The target is GrlR, a T3SS negative regulator from Bradyrhizobium: MIIPGKYSVWFKTPVGEGAGVVEFGADGTLAGGDSTFAYAGYWTQQGEHFKASLSARRVEPGPPGVFGLDEIDIVVSGRSVDGSSTLCTGFAKQAPGLRLEVELVRIAADHGERA

The starting design is a 69-residue minibinder: MEFRKITKEEFDNYFDDIKEKYKDKDVKITLLWGDEFIEPYQVIIDGEVYMVAFLNEDGTYFVEMWKFN

Predicted structure:
């Protein structure tokens, strides 16, 4: 299962790859970004399966994204057993023929009992 | 986008309804790619992209339709 919190994200398509940070809100929100794009959307899960629907929009000048577009709507689907590391796949509505591969790695907070 | 839980058969029936509705036109429905999580489909009518749909492994799907003049 996905554990709500912050995740490092790595993603690629046949035309490129990138990395960013996302936060899975306990309320089902999804937000994040990278150096050039902002992400916003929603996620749900049932058992070990999760899925998300989000937009990614360019907010800074820079190279093309992994879909070659500045505004995209993305769907991802995957399986997460323990929430520490998850591989999922998806596509963009505007370029559905490009398979998106996504890896999520949970950014574990120190529990802060001694920071 | 909203996810709806349906069977594969219900998803296929949706495509059959499209083919019947546009039986006077050139309708192509193509599985673009697929893996264990997701199967995106593209519907092209008379050479124009009409919609994109997908089926998740858990039987939910999304459909986005574009109306073309």
């Amino acid at each position: 299962m996905i554990i709500p919190g912050k995740y490092s994200v790595w993603f690629k398509t046949p035309v490129g790859e990138g990395a960013g940070v996302v936060e899975f809100g306990a309320d089902g929100t999804l937000a994040g970004g990278d150096s050039t794009f902002a992400y916003a959307g929603y996620w749900t899960q049932q058992g070990e399966h999760f899925k998300a629907s989000l937009s990614a929009r360019r907010v800074e000048p820079g190279p093309p994204g992994v879909f070659g577009l500045d505004e995209i709507d993305i769907v991802v689907s995957g399986r997460s057993v323990d929430g520490s590391s998850t591989l999922c796949t998806g596509f963009a509505k505007q370029a559905p023929g490009l398979r998106l591969e996504v890896e999520l790695v949970r950014i574990a907070a120190d529990h802060g009992e001694r920071a | 986008m909203e996810f709806r839980k349906i069977t594969k058969e219900e998803f296929d029936n949706y495509f059959d309804d499209i083919k019947e509705k546009y039986k006077d036109k050139d309708v192509k429905i193509t599985l673009l790619w697929g893996d264990e999580f997701i199967e995106p489909y593209q519907v092209i009518i008379d050479g124009e992209v009409y919609m994109v749909a997908f089926l998740n492994e858990d039987g939910t799907y999304f459909v986005e339709m574009w109306k073309f003049n």

The site lies across the target's strands and neighbouring loops. The strands offer nonpolar surface at Val75 and Phe91, along with polar side chains such as Lys51, Ser77 and Thr89, while the loops contribute Lys93, Pro96 and Arg99. Every structure and binding verdict here comes from computation, not experiment.

Q: The starting binder has no reliable placement on the target, so its contacts are unknown. What happens if we change its loop residue Trp33 to Val and strand residue Phe54 to Ile?

A: Predicted binding is reduced, and the start remains the current lead. The placement is still uncertain, so contacts cannot explain the cost of removing these aromatic rings.

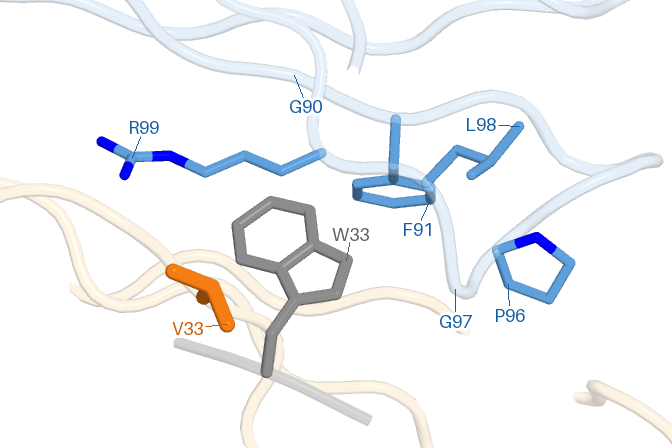
Binder Trp33 to Val, with the old side chain gray, the new one orange, and target residues, including Phe91, Pro96 and Arg99, blue. Dashes in these pictures mark polar contacts in a single prediction; the text goes by what most predictions agree on, which may be fewer bonds.

Q: What about two gentler binder substitutions, Leu32 to Ile in a loop and Val52 to Leu in the third strand?

A: They are predicted to be tolerated, but are not kept. Both preserve hydrophobic character, and no dependable binding mode emerges.

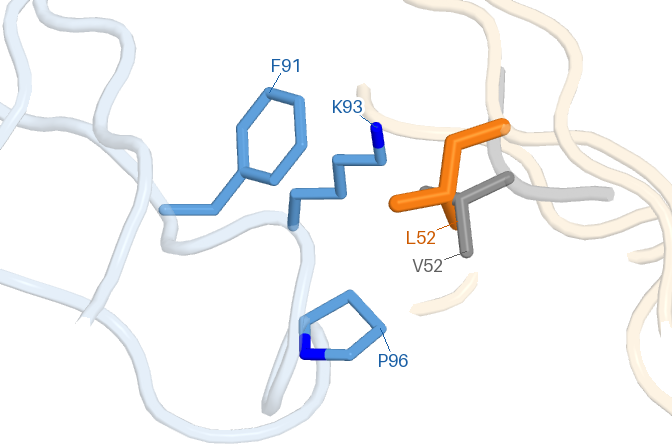
Binder Val52 to Leu, with target Phe91, Lys93 and Pro96.

Q: Suppose we add just a hydroxyl, changing binder loop residue Phe3 to Tyr?

A: This is predicted to be damaging and is dropped. With neither design placed reliably, the cause is unclear.

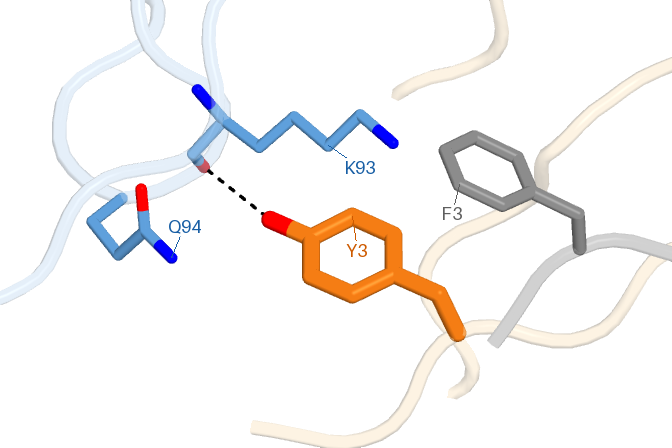
Binder Phe3 to Tyr, with the old binder overlaid on the new pose, near target Lys93 and Gln94.

Q: Ile38 to Gln puts a polar amide on the binder's second strand. How does that design fare?

A: Predicted binding is reduced, so Ile stays. Its branched side chain generally suits strands, but there are no trustworthy contacts to support an explanation.

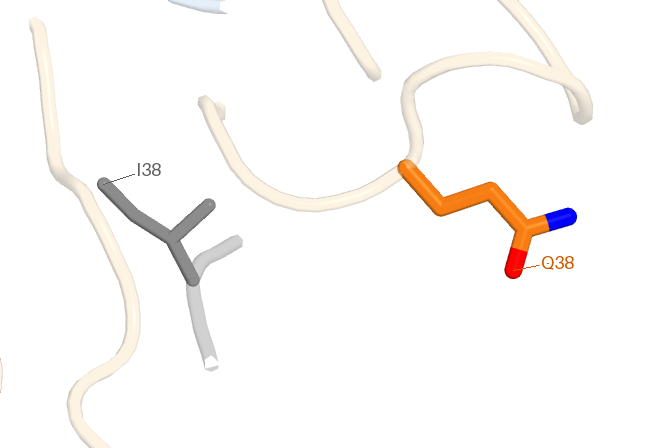
Binder Ile38 to Gln, with the old binder overlaid on the new pose and no target residue close enough to draw.

Q: What if one binder loop residue grows and another shrinks, with Phe3 to Trp and Phe37 to Val?

A: The pair is predicted to be damaging and is discarded. The complex remains uncertain, and neither substitution can be blamed alone.

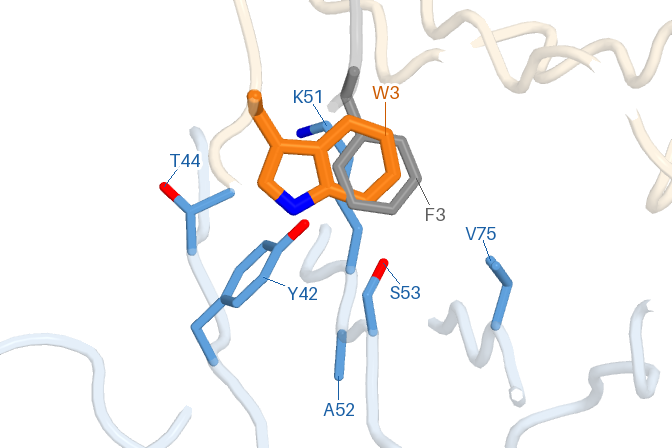
Binder Phe3 to Trp, with target residues including Tyr42, Lys51, Ser53 and Val75.

Q: Now turn to the binder's first helix. What follows from Phe11 to Lys together with Asp17 to Asn?

A: Predicted binding is greatly improved, and this becomes the current lead. The binder now takes a well-defined position, yet neither new residue touches the target consistently. The effect is probably indirect, perhaps through the binder's fold or its less negative charge, and we cannot separate the two contributions.

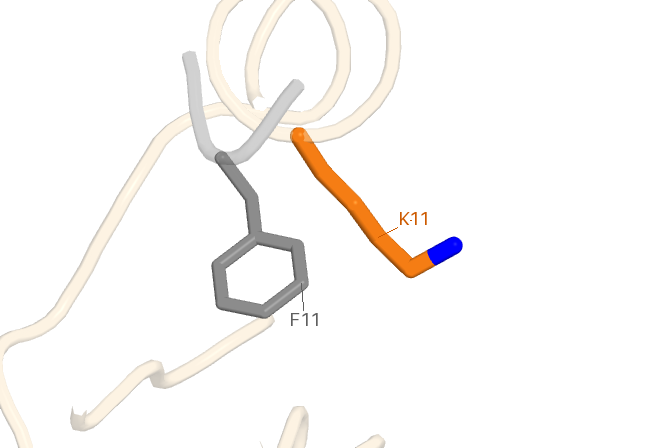
Binder Phe11 to Lys, with no target residue close enough to draw.

Q: On the binder's fourth strand, Glu64 forms a salt bridge with target Lys93. What does Glu64 to Leu do?

A: It is predicted to be advantageous and is carried forward. Leu rests against target Val75, while binder Phe3 gains contact with target Lys51 and Ser53, and binder Leu55 with target Ser77. A nonpolar side chain seems to suit this patch better than a charge, even a paired one.

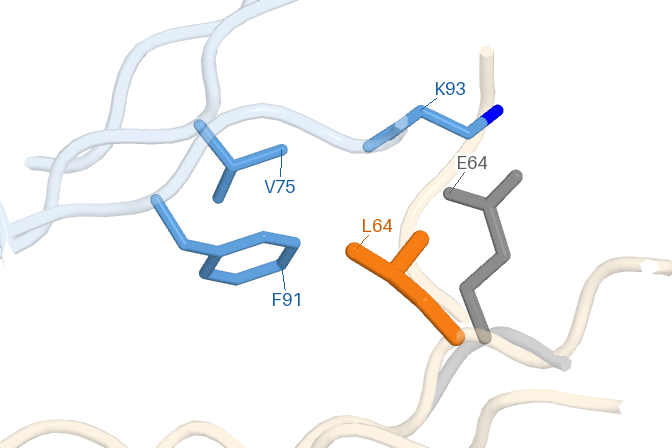
Binder Glu64 to Leu, with target Val75, Phe91 and Lys93.

Q: Binder Glu10, in the helix, has no lasting target contact, while Leu64 meets target Val75. What if we change Glu10 to Gln and Leu64 to Lys?

A: Predicted binding is sharply reduced, and the current lead stands. The binder loses its reliable placement. A positive charge near target Val75 and Lys93 is a plausible cause, though the helix substitution may contribute.

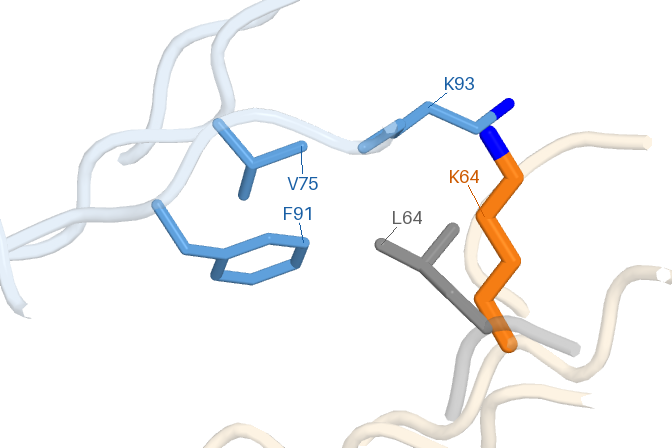
Binder Leu64 to Lys, overlaid on the earlier design's pose, with target Val75, Phe91 and Lys93.

Q: Binder loop residue Phe37 lies across target His49, Ser77, Gly78 and Arg79. What would you expect from Phe37 to Thr?

A: It is predicted to be severely damaging, so Phe stays. Thr only grazes target Ser77, and binder Asp35 loses its packing against target Thr89. A broad ring can probably cover the surface over glycine in a way that a short side chain cannot.

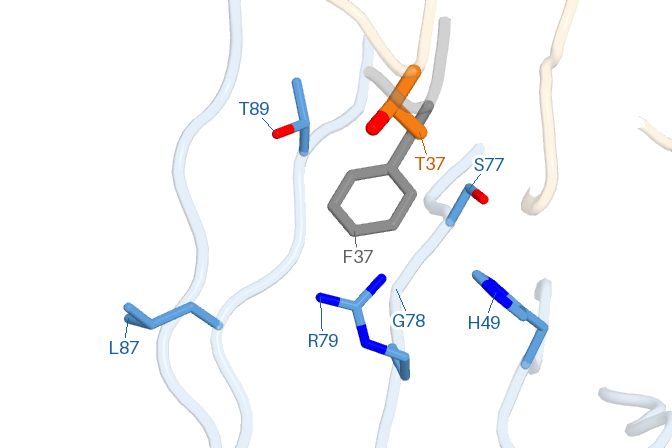
Binder Phe37 to Thr, with target residues including His49, Ser77, Gly78 and Arg79.

Q: Trp66, on the binder's fourth strand, touches target Phe91, Lys93 and Pro96 and hydrogen-bonds to the Lys93 backbone. How does Trp66 to Tyr compare?

A: Predicted binding is essentially unchanged, and Trp is retained. Tyr keeps only the packing and hydrogen bond with target Lys93. Binder Met1 gains target Tyr42, while binder Phe3 loses target Ser53. An aromatic hydrogen-bond donor may be enough here.

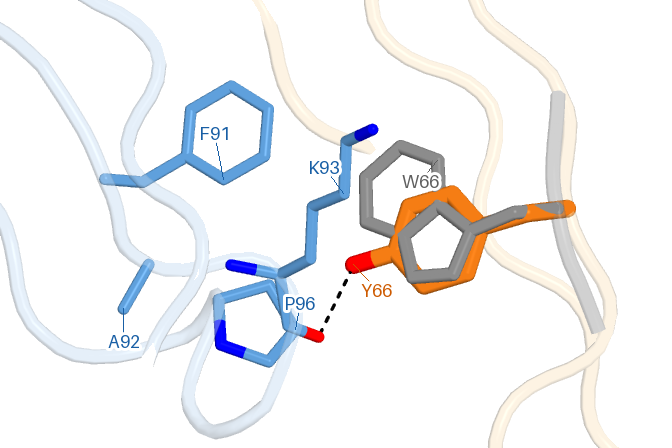
Binder Trp66 to Tyr, with target Phe91, Ala92, Lys93 and Pro96.

Q: Binder loop residue Gly34 has no steady target partner, and third-strand Met51 touches target Pro96. What comes of Gly34 to Gln with Met51 to Tyr?

A: Together they are predicted to be advantageous, and both join the current lead. Gln34 makes no regular target contact, Tyr51 still meets Pro96, and binder Foot-end residue Phe68 loses contact with that proline. Aromatic rings often sit well against proline, and replacing glycine may stiffen a loop, so either substitution could be responsible.

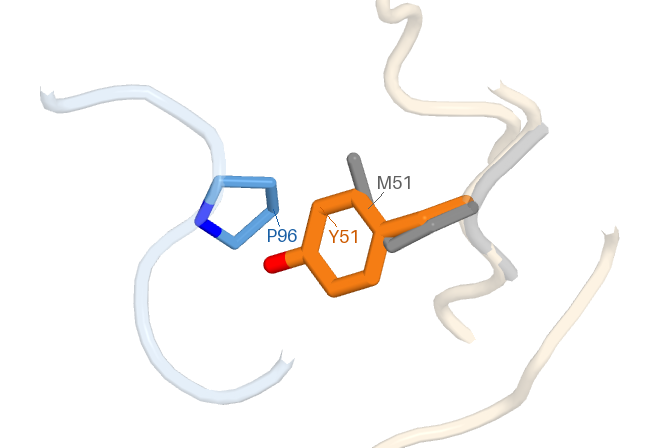
Binder Met51 to Tyr, with target Pro96.

Q: Return to binder Leu64, against target Val75. What if we shorten it, Leu64 to Val?

A: This is predicted to be tolerated, though not adopted. Val merely brushes target Lys93, and binder Trp33 loses contact with target Phe91. Avoiding a charge at this position may therefore matter more than reaching Val75.

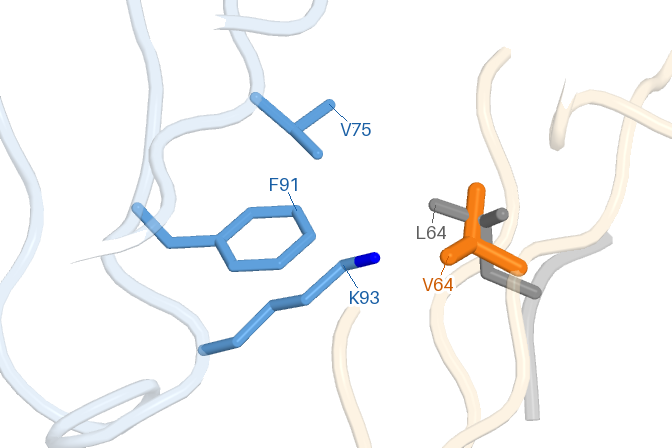
Binder Leu64 to Val, with target Val75, Phe91 and Lys93.

Q: Glu57, on the binder's third strand, touches target His49 and forms a salt bridge with target Lys51. What does Glu57 to Phe bring?

A: Predicted binding is reduced, and Glu stays. Phe spreads over target Thr44, Gln45, Gln46, His49, Phe50 and Lys51, but the salt bridge is gone. Binder Phe3 loses target Lys51 and Ser53, binder Leu64 trades target Val75 for Lys93, and binder Met1 gains target Asp73. The added surface apparently fails to repay the lost charge pair and shifted packing.

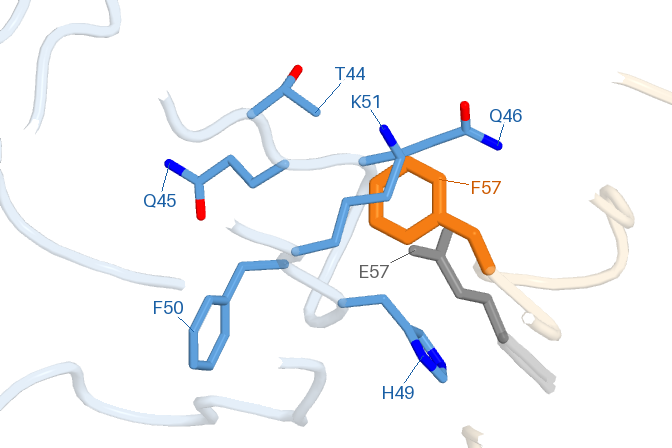
Binder Glu57 to Phe, with target residues including Gln46, His49 and Lys51.

Q: On the same strand, binder Leu55 leans on target Lys51 and Val75. What happens with its isomer, Leu55 to Ile?

A: Predicted binding is about unchanged, and we keep Leu. Ile only skims target Val75 and Ser77, suggesting that close packing here is not critical.

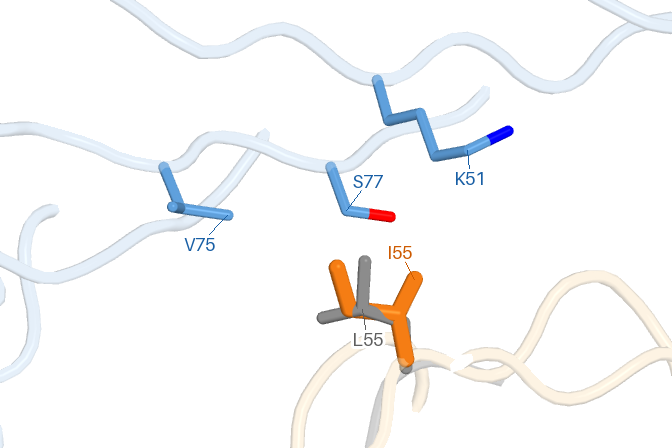
Binder Leu55 to Ile, with target Lys51, Val75 and Ser77.

Q: Binder loop residue Asp35 hydrogen-bonds to target Thr89 and forms a salt bridge with target Arg99, while binder Tyr51 meets target Pro96. What about Asp35 to Trp plus Tyr51 to Trp?

A: The combination is predicted to be strongly damaging and is set aside. Both tryptophans touch the same partners as before, but the hydrogen bond and salt bridge disappear. Binder Phe3, Ile38 and Leu55 lose target Ser53, Gly90 and Val75, respectively, although binder Phe68 gains target Lys93. Losing the aspartate's polar bonds is a likely cause, but extra bulk at binder position 51 could also matter.

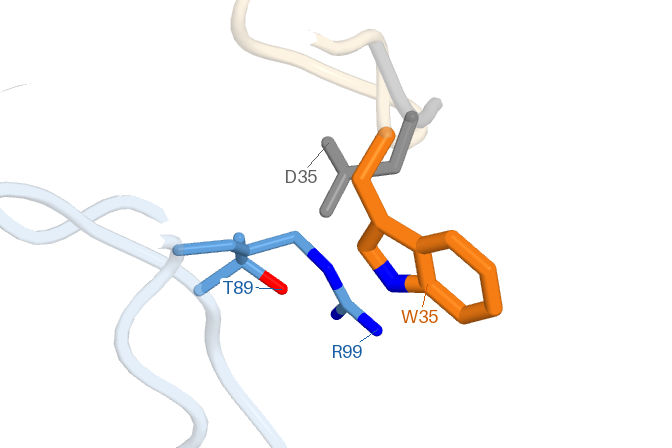
Binder Asp35 to Trp, with target Thr89 and Arg99.

Q: At the binder's N-terminus, Met1 sits against target Tyr42 and Ser53. How does Met1 to Trp fare?

A: Predicted binding is reduced, so Met remains. Trp makes a backbone hydrogen bond to target Tyr42 and reaches target Val75, Phe91 and Lys93, while binder Trp33 loses its contact with Phe91. The new ring may compete for surface that the binder already uses.

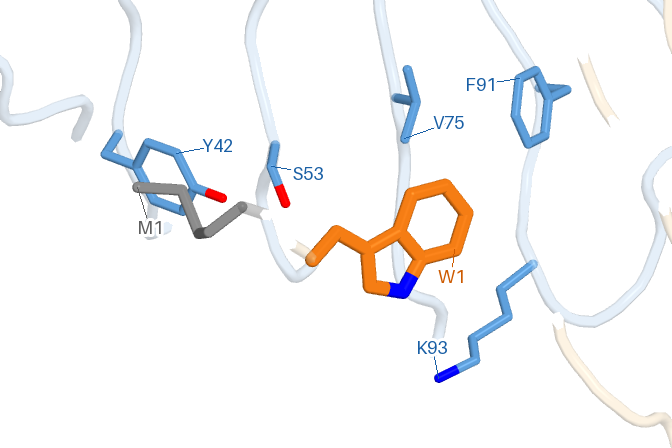
Binder Met1 to Trp, with target Tyr42, Ser53, Val75, Phe91 and Lys93.

The best design overall carries Phe11 to Lys, Asp17 to Asn, Gly34 to Gln, Met51 to Tyr and Glu64 to Leu. Its interface is modelled with confidence, and predicted binding is greatly improved over the start.

Its sequence is: MEFRKITKEEKDNYFDNIKEKYKDKDVKITLLWQDEFIEPYQVIIDGEVYYVAFLNEDGTYFVLMWKFN

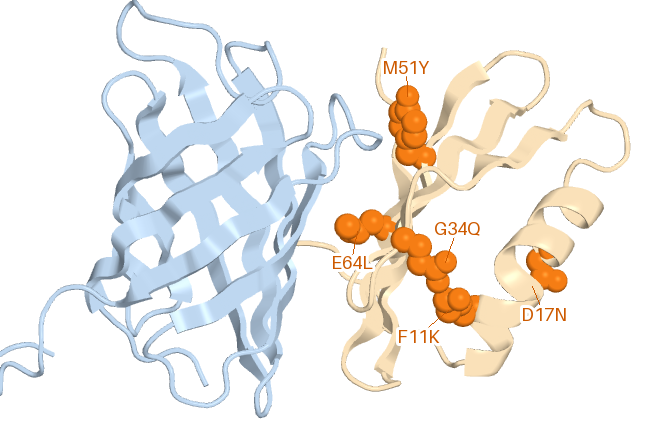
The final complex, with the target pale blue, the binder pale orange and the substituted side chains as orange spheres.

So what does this target want? The predictions favor a nonpolar, aromatic-rich face. Binder Trp33, Ile38, Ala53 and Trp66 gather around target Phe91; binder Phe3, Leu55 and Leu64 cover target Val75; and binder Leu32, Tyr51 and Trp66 meet target Pro96. Within the binder, they favor a broad ring at 37, Trp or Tyr at 66, Leu or Ile at 55, and Leu or Val rather than a charge at 64. The pairs Lys11 with Asn17 and Gln34 with Tyr51 are also favored, although of these only Tyr51 steadily touches the target.

The predictions also favor keeping binder Asp35 and Glu57 acidic, opposite target Arg99 and Lys51. They argue against shrinking binder Phe37, and against adding large rings just to gain surface, since the designs with new aromatics at binder positions 1, 35 or 57 all disturb existing contacts and have reduced predicted binding.